The binder covers a largely hydrophobic helical surface of a bacterial phosphatidylinositol kinase, together with the adjoining loops and the edge of a strand. It is a nanobody (VHH) of 117 residues.

Target sequence: MNRKGKVFFNGTPAGVIEQNDDGYIFAYDKEYLEDKSSKPISLTLPMRDEPYTSKTIFPFFDGLIPEGWLLDIATNNWKLNPRDRMGLLLAVCGDCIGAVHIEEIKA

Starting binder sequence: QLQLVESGGGLVQAGGSLRLSCTASGSSDAYGWFRQGPGKEREFVASINLIGGRIYYVDSVKGRFTISRDNAKNTLYLQMNSLKSEDTAVYYCAAVTFEELRIKFHWGKGTRVTVSS

Structure prediction before any mutation:
């Protein structure tokens, strides 16, 4: 199952987060890397051309998923699965508080 | 469109109390209070989930602040007791909806609270 999200930093497209059968991939957009005003989305994900890969969700993205009151609403009111971290990320971070937001890319 | 209007802010001495109100133009399943202090990012203060009645507070306000709601008036309250200078901030009311498979925040314009020592 492949799910993708377009990652925005302060309203600017910065990269793509993807989940597939092998794990997770994050890559910065080439245009974002070429813009000299660009900053990394996280100190744990420095800007570079090469994709990042991981078998589990990157800690930075997992940290965007609320742990308390908002997770309660998502799971109890809207029946989202709390163990599906990518699903929560795509549902919760489209209009979340902070510098990073994520829009699902539908296949 | 859901609109939120806060009131009740003002100047108060440390140890004092204030009650904030937020009137909503429509309905939501969940509401919260946030605040933004000088030079800080907006932070969570308290929330109420109207489905099941579950309430959360940030640790720094537990025992001092109480969130509540008057369903008949569609009004959310924040009772703030034992106020500290650290509580100085613009306080925002928020409603949370789930639209098009995404969470959406609806914000008020804020009400200023200043706690003097």
């Amino acid at each position: 199952m492949n799910r993708k999200g377009k990652v925005f930093f302060n309203g600017t497209p910065a990269g793509v987060i993807e989940q597939n059968d092998d794990g997770y991939i994050f890559a910065y957009d080439k245009e974002y890397l070429e813009d000299k005003s660009s900053k990394p989305i996280s100190l744990t994900l420095p800007m570079r051309d090469e994709p990042y890969t991981s078998k589990t969700i990157f800690p930075f993205f997992d940290g965007l998923i609320p742990e308390g009151w908002l997770l309660d609403i998502a799971t109890n009111n809207w029946k989202l699965n709390p163990r599906d971290r990518m699903g929560l990320l795509l549902a919760v971070c489209g209009d979340c508080i902070g510098a990073v937001h994520i829009e699902e890319i539908k296949a | 469109q859901l609109q939120l209007v806060e009131s009740g802010g003002g100047l108060v001495q440390a140890g004092g109390s204030l009650r904030l109100s937020c009137t909503a133009s429509g309905s939501s399943d969940a509401y919260g209070w946030f605040r933004q202090g000088p030079g800080k990012e907006r932070e969570f203060v308290a929330s109420i989930n109207l489905i099941g009645g579950r309430i959360y507070y940030v640790d720094s306000v537990k025992g001092r602040f109480t969130i509540s709601r008057d369903n008949a008036k569609n009004t959310l309250y924040l009772q703030m007791n034992s106020l500290k200078s650290e509580d100085t901030a613009v306080y925002y009311c928020a409603a949370v909806t789930f639209e098009e498979l995404r969470i959406k925040f609806h914000w008020g314009k804020g009400t200023r609270v200043t706690v003097s020592s």

Numbering is sequential along each chain and follows no antibody scheme. Target W69, L70, I73, W78 and V92 form the nonpolar center of the site, bordered by the polar D72, N76, N77 and D95. All structures and effects come from computational prediction, and none is confirmed by experiment. Each variant edits the best binder so far, called the template, and is compared with it. The starting design is the first template.

## Variant 1: positions 49 and 105

The edits are N49->L and F105->M. Binder N49 hydrogen-bonds to target D72 and N77, while F105 rests against target W69 and L70. The pair is predicted to destabilize the complex and is not kept. No reliable binding geometry emerges. Leucine cannot form asparagine's side-chain hydrogen bonds and methionine lacks a ring, so either edit could be responsible.

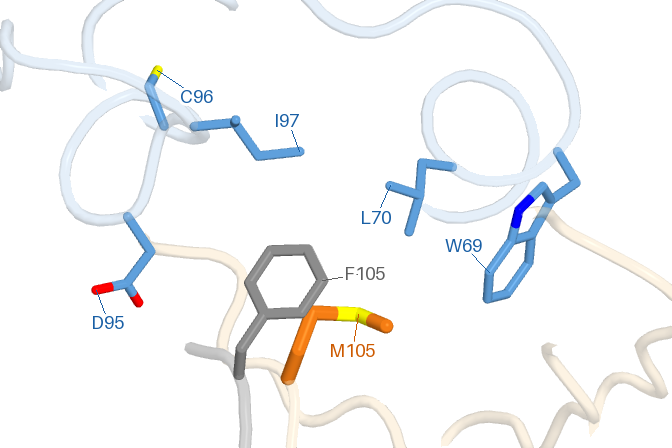
F105->M beside target W69, L70 and D95, with the old side chain gray, the new one orange and target residues blue. Throughout, dashed lines are the polar contacts of just the one model drawn; the description keeps to bonds found in a majority of the models.

## Variant 2: positions 103 and 105

I103->M accompanies F105->Y. Binder I103 contacts target L70, W78 and V92 and shares a backbone hydrogen bond with target A91; F105 contacts target W69 and L70. The predicted effect is strongly positive, and this variant becomes the template.

M103 keeps the isoleucine's partners. Y105 retains target W69 and exchanges L70 for D95, to which its backbone hydrogen-bonds. Elsewhere, binder D29 gains packing and a hydrogen bond with target W78. Flexible methionine may fit the nonpolar patch better, and tyrosine may suit its polar border, but this comparison cannot separate them.

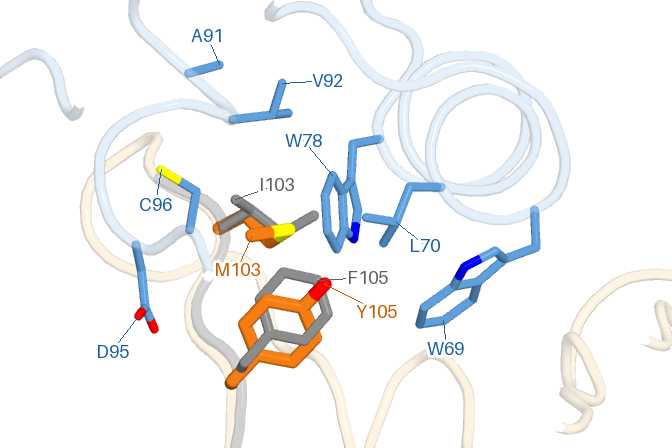
I103->M and F105->Y with target W69, L70, W78, V92 and D95.

## Variant 3: positions 49 and 104

N49->W replaces the hydrogen-bond partner of target D72 and N77, and K104->N replaces a lysine that only grazes target D95. Together they are predicted to destabilize the complex greatly. The binder cannot be placed with confidence. A bulky indole may crowd the small polar site at position 49, although a cost from K104->N remains possible.

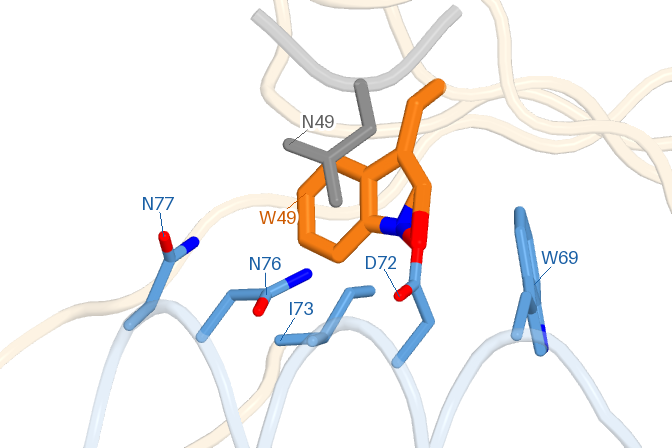
N49->W near target D72, I73 and N77.

## Variant 4: positions 98 and 103

This variant combines F98->M with M103->Q. Binder F98 lies against target W78 and L80, and M103 against target L70, W78 and V92. The predicted effect is negative. M98 keeps target W78 but loses L80, while Q103 preserves the methionine's contacts. The cost may come from losing the ring, from placing a polar amide among hydrophobic residues, or from both.

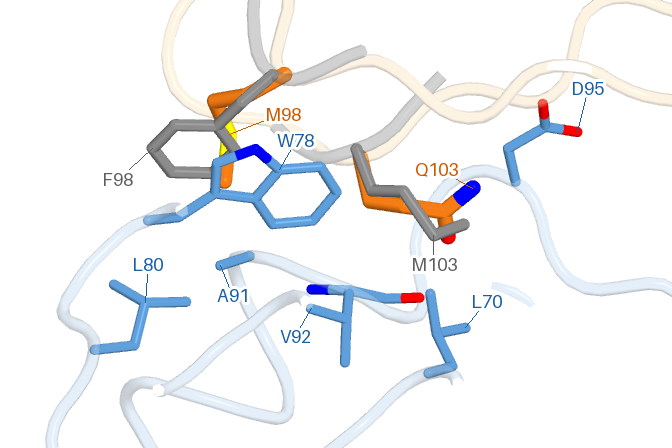
M103->Q and F98->M with target L70, W78, L80 and V92.

## Variant 5: positions 56 and 105

Y56->F and Y105->G alter two tyrosines, the first touching target G68, W69 and D72 and the second target W69 and D95. A large destabilization is predicted. F56 keeps the same neighbors and binder V96 gains contact with target I73, but G105 merely brushes target D95. Removing the ring at 105 is the likelier cause, though the edits are not tested separately.

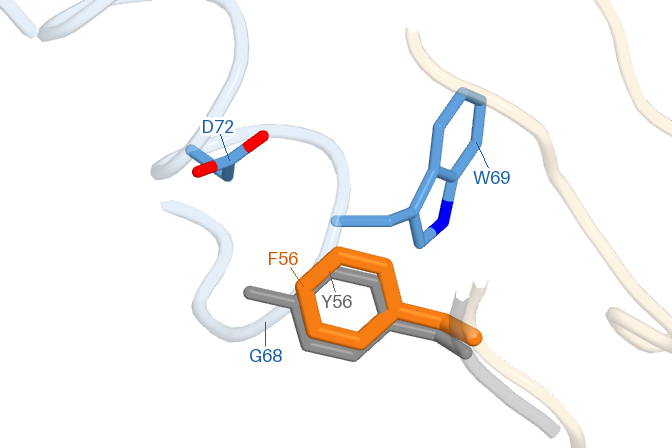
Y56->F beside target G68, W69 and D72.

## Variant 6: positions 102 and 103

R102->M changes an arginine in marginal contact with target L90, A91, E103 and E104. M103->Y changes the residue seated against target L70, W78 and V92. The predicted effect is strongly negative, and no dependable pose results. A rigid ring with a polar tip may not fit where methionine does, but the share of R102->M is unknown.

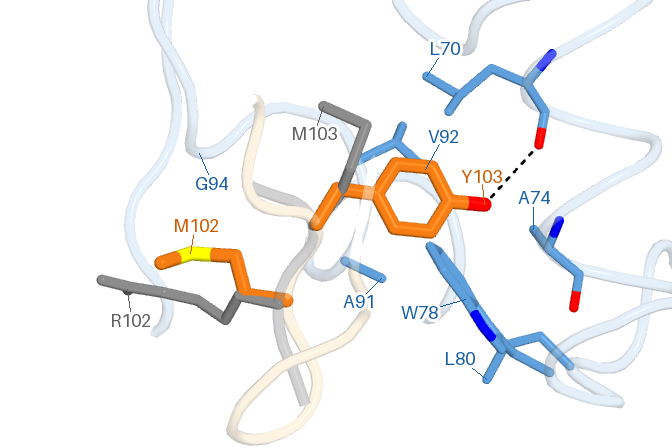
M103->Y and R102->M with target L70, W78, A91 and V92.

## Variant 7: position 51

I51->V shortens a side chain that leans on target N77. The predicted effect is neutral, and the template keeps isoleucine. Valine still reaches the same asparagine, which suggests that the extra carbon contributes little.

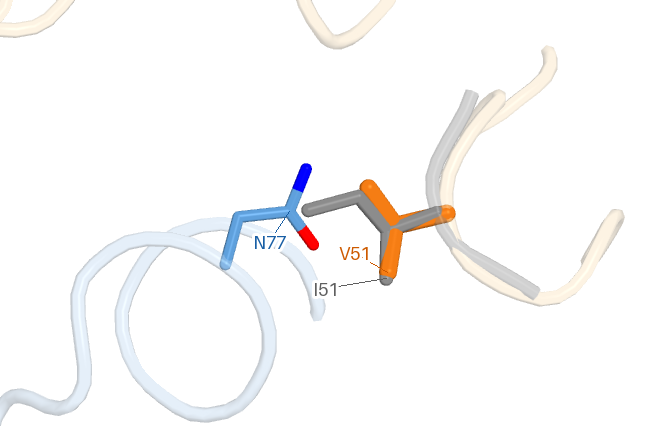
I51->V next to target N77.

## Variant 8: position 55

I55->L alters a residue with no consistent target contact. Predicted stability is essentially unchanged, so the edit is not carried forward. Leucine also makes no steady contact. Binder Y56 gains a hydrogen bond to target D72 and V96 a contact with target I73, showing that added contacts in a model need not bring an advantage.

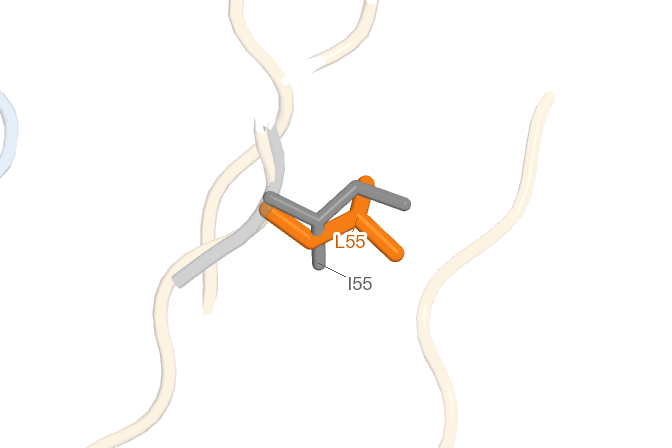
I55->L, with no target residue near enough to be drawn.

## Variant 9: positions 29 and 49

The edits are D29->R and N49->D. Binder D29 touches and hydrogen-bonds to target W78, and N49 bridges target D72 and N77. The pair is predicted to destabilize the complex severely. The binding geometry becomes uncertain. Aspartate at 49 would plausibly repel target D72, while arginine at 29 cannot accept a hydrogen bond through its side chain as aspartate can.

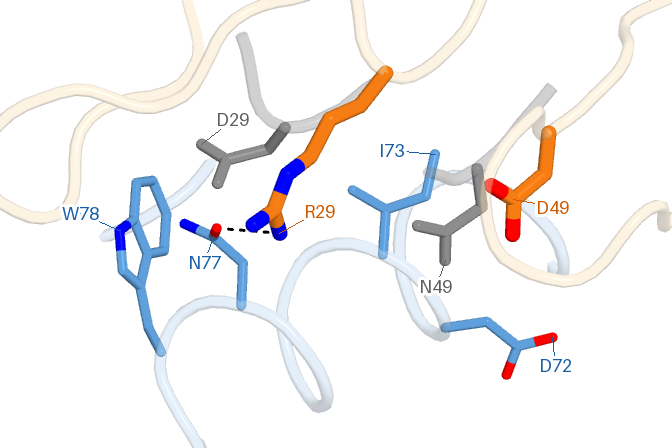
N49->D and D29->R with target D72, N77 and W78.

## Variant 10: position 102

R102->Y replaces the arginine that skims target L90, A91, E103 and E104. The edit is predicted to stabilize the complex and enters the template. Y102 packs against target L90 and E104 and hydrogen-bonds to the latter, while binder V96 gains contact with target I73. The ring probably offers a firmer packing surface than the mobile arginine, with a hydroxyl suited to the neighboring carboxylate.

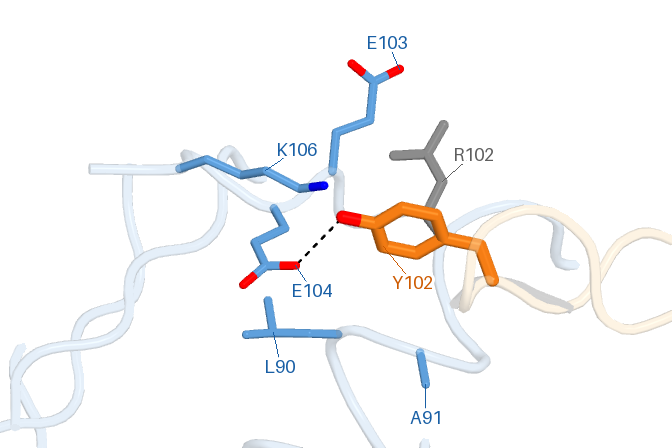
R102->Y beside target L90, A91 and E104.

## Variant 11: position 103

M103->I restores the starting residue. In the current template, M103 touches target L70, W78, V92 and D95. The predicted effect is strongly negative, so methionine stays. Isoleucine holds the hydrophobic partners and the backbone bond to target A91, but no longer reaches target D95. An unbranched chain seems to fit better here, which suggests that methionine contributes to the gain in variant 2.

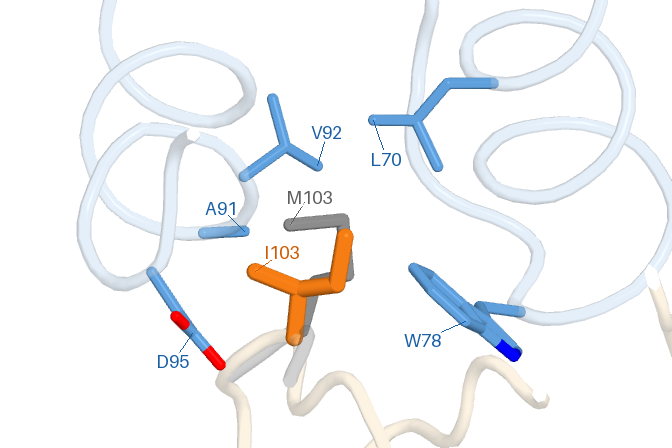
M103->I among target L70, W78, V92 and D95.

## Variant 12: positions 49 and 105

N49->S shortens the partner of target D72 and N77, while Y105->W enlarges the ring against target W69, D95 and I97. The combination is predicted to destabilize the complex. W105 adds contact with target L70 and a hydrogen bond to the backbone of target D95. However, S49 loses the asparagine's hydrogen bonds, binder I51 leaves target N77, and binder V96 leaves target W69 and I73. These losses may outweigh any benefit of tryptophan, whose own effect is unresolved.

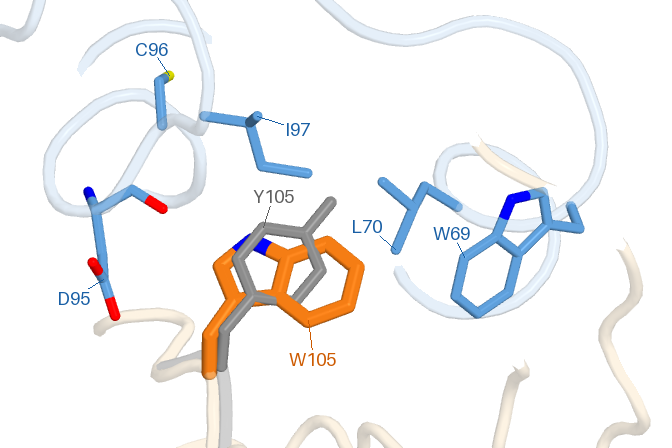
Y105->W with target W69, L70, D95 and I97.

## Variant 13: positions 51 and 56

I51->T is paired with Y56->K. Binder I51 contacts target N77, and Y56 covers target G68, W69 and D72. The predicted effect is large and negative, with no trustworthy pose to inspect. Lysine could in principle pair with target D72, but it may be a poor substitute for a flat ring. The more polar threonine could also contribute.

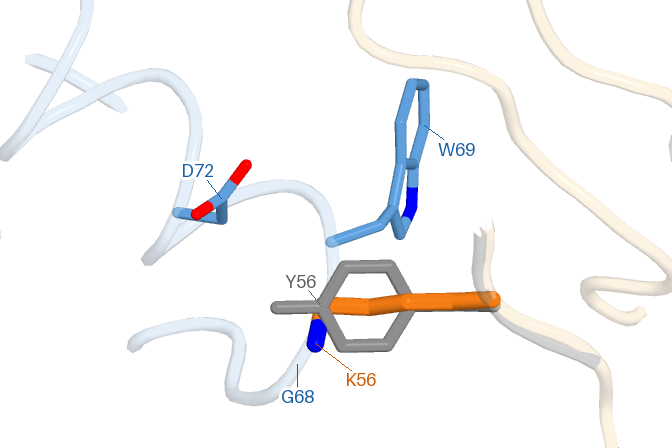
Y56->K near target G68, W69 and D72.

## Variant 14: position 103

M103->F puts a ring where methionine meets target L70, W78, V92 and D95. It is predicted to destabilize the complex markedly. Like isoleucine, phenylalanine keeps the nonpolar contacts and the backbone bond while losing target D95. Hydrophobicity alone appears insufficient, and the site probably favors a slender, flexible chain.

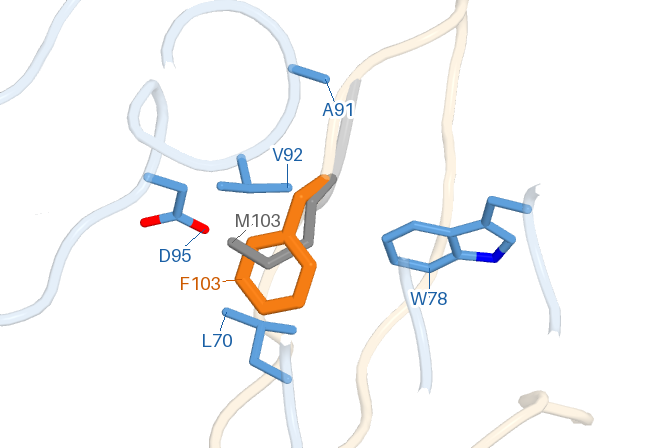
M103->F among target L70, W78, V92 and D95.

## Variant 15: positions 56 and 98

Y56->D replaces the ring over target G68, W69 and D72, and F98->H the ring against target W78 and L80. A strongly negative effect is predicted. D56 retains only target W69, and H98 only target W78. Binder M103 also loses target L70, and Y105 loses target W69. Reduced nonpolar surface, perhaps with repulsion between binder D56 and target D72, may loosen the wider interface.

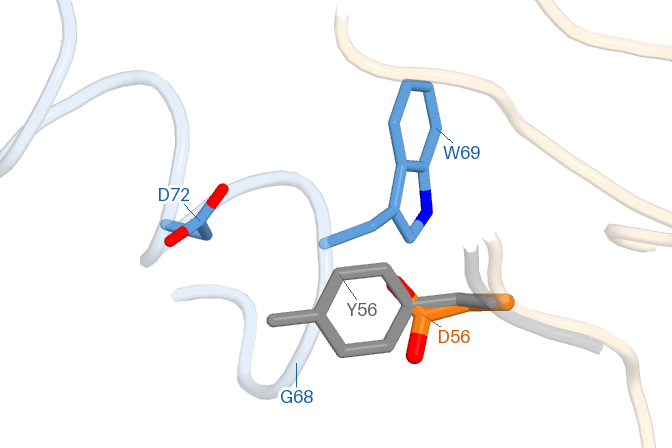
Y56->D beside target G68, W69 and D72.

## Variant 16: positions 52 and 96

The edits are G52->T and V96->I. Binder G52 has no persistent target contact, whereas V96 touches target W69, L70, I73 and W78. The pair is predicted to stabilize the complex, and both edits join the template.

T52 hydrogen-bonds to target D72 and packs against target N76, and binder N49 gains contact with target I73. I96 touches only target W69 and W78. The new polar contact is a plausible source of the gain, but a better fit against the tryptophans could also matter.

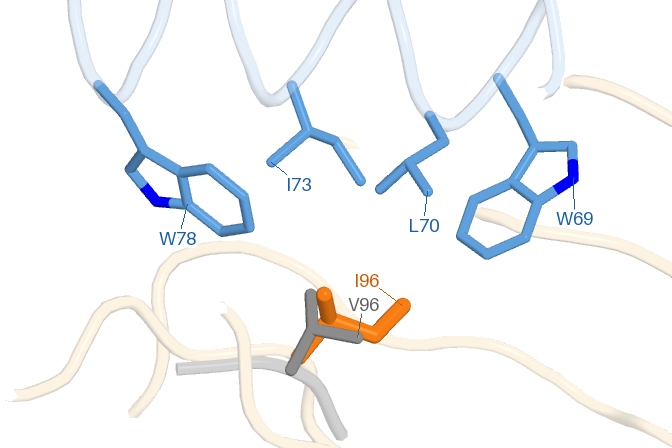
V96->I with target W69, L70, I73 and W78.

## Variant 17: positions 56 and 102

Y56->A and Y102->A remove the rings that contact target G68, W69 and D72 and target L90 and E104, respectively. The predicted effect is negative, and both tyrosines stay. A56 scarcely reaches target W69, and A102 only grazes target A91. Target D72 also loses its hydrogen bond with binder T52 and its packing with binder R54. Beyond its own contacts, Y56 may therefore support its neighbors, although the cost cannot be assigned to one edit.

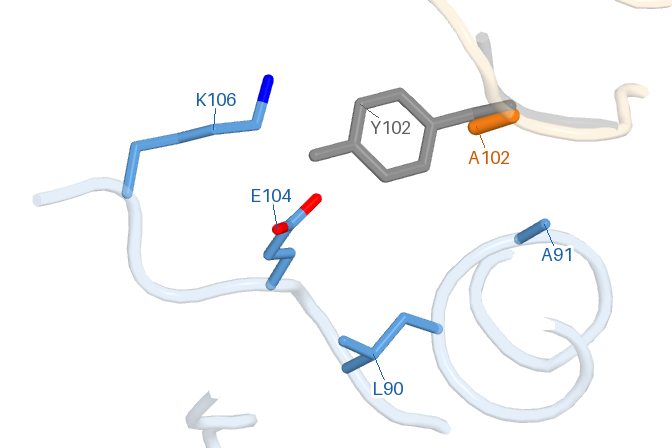
Y102->A near target L90, A91 and E104.

## Variant 18: positions 47 and 103

S47->W enlarges a small residue touching target W69, and M103->G removes the side chain against target L70, W78 and V92. The variant is predicted to destabilize the complex greatly and has no well-defined binding mode. Crowding at target W69 and an unfilled hydrophobic patch are both reasonable explanations.

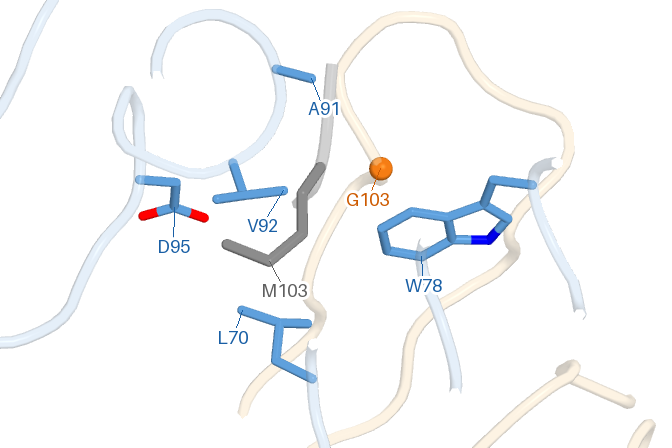
M103->G, with the variant laid onto the template's pose, near target L70, W78 and V92.

## Variant 19: positions 47 and 105

S47->Y comes with Y105->H. Both original residues touch target W69, and Y105 also meets target D95 and I97. The predicted effect is strongly negative, and the binder's placement is unresolved. Position 47 may lack room for a ring, while the smaller, more polar histidine may cover the target less well.

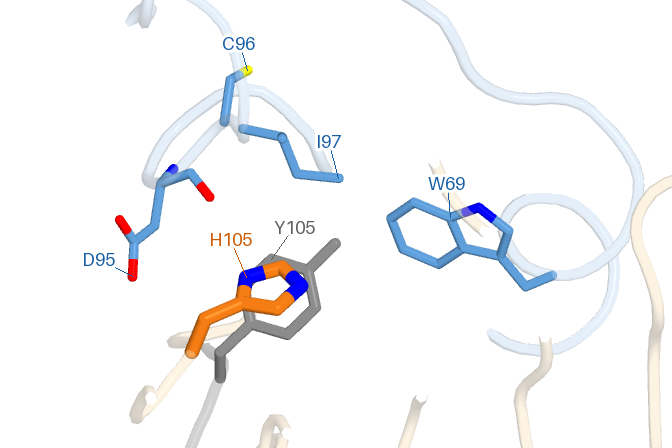
Y105->H beside target W69, D95 and I97.

## The final design

Variant 16 ranks highest, and its complex is predicted to be far more stable than that of the starting design. It carries G52->T, V96->I, R102->Y, I103->M and F105->Y, and its interface is modelled with confidence.

Final binder sequence: QLQLVESGGGLVQAGGSLRLSCTASGSSDAYGWFRQGPGKEREFVASINLITGRIYYVDSVKGRFTISRDNAKNTLYLQMNSLKSEDTAVYYCAAITFEELYMKYHWGKGTRVTVSS

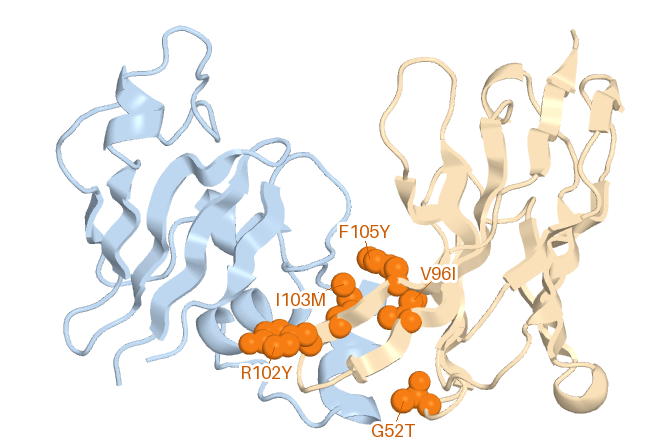
The whole final complex, with the target pale blue, the binder pale orange and side chains that differ from the start as orange spheres.

## What the predictions favor

At the hydrophobic center, the predictions favor methionine at binder position 103, lying against target L70, W78 and V92 with its backbone bonded to target A91. Isoleucine and phenylalanine each carry a large predicted penalty there. Target W69 is surrounded by binder F34, F44, S47, Y56, I96 and Y105, while binder F98 covers target W78 and L80. Aromatic residues at 56, 98 and 105 and a small residue at 47 appear preferable, although this evidence comes from paired edits.

At the rim, the predictions favor side chains that both pack and hydrogen-bond. Tyrosine at binder position 102, against target L90 and E104, is supported by a single edit. Around target D72, the best design uses hydrogen bonds from binder N49 and T52 and a salt bridge from binder R54. Binder positions 51 and 55 tolerate conservative aliphatic changes.

The predictions argue most directly against replacing M103 with a branched or aromatic residue. With less certainty, they also disfavor replacing N49, adding bulk at 47, and exchanging the rings at 56, 98 and 105 for smaller or more polar side chains.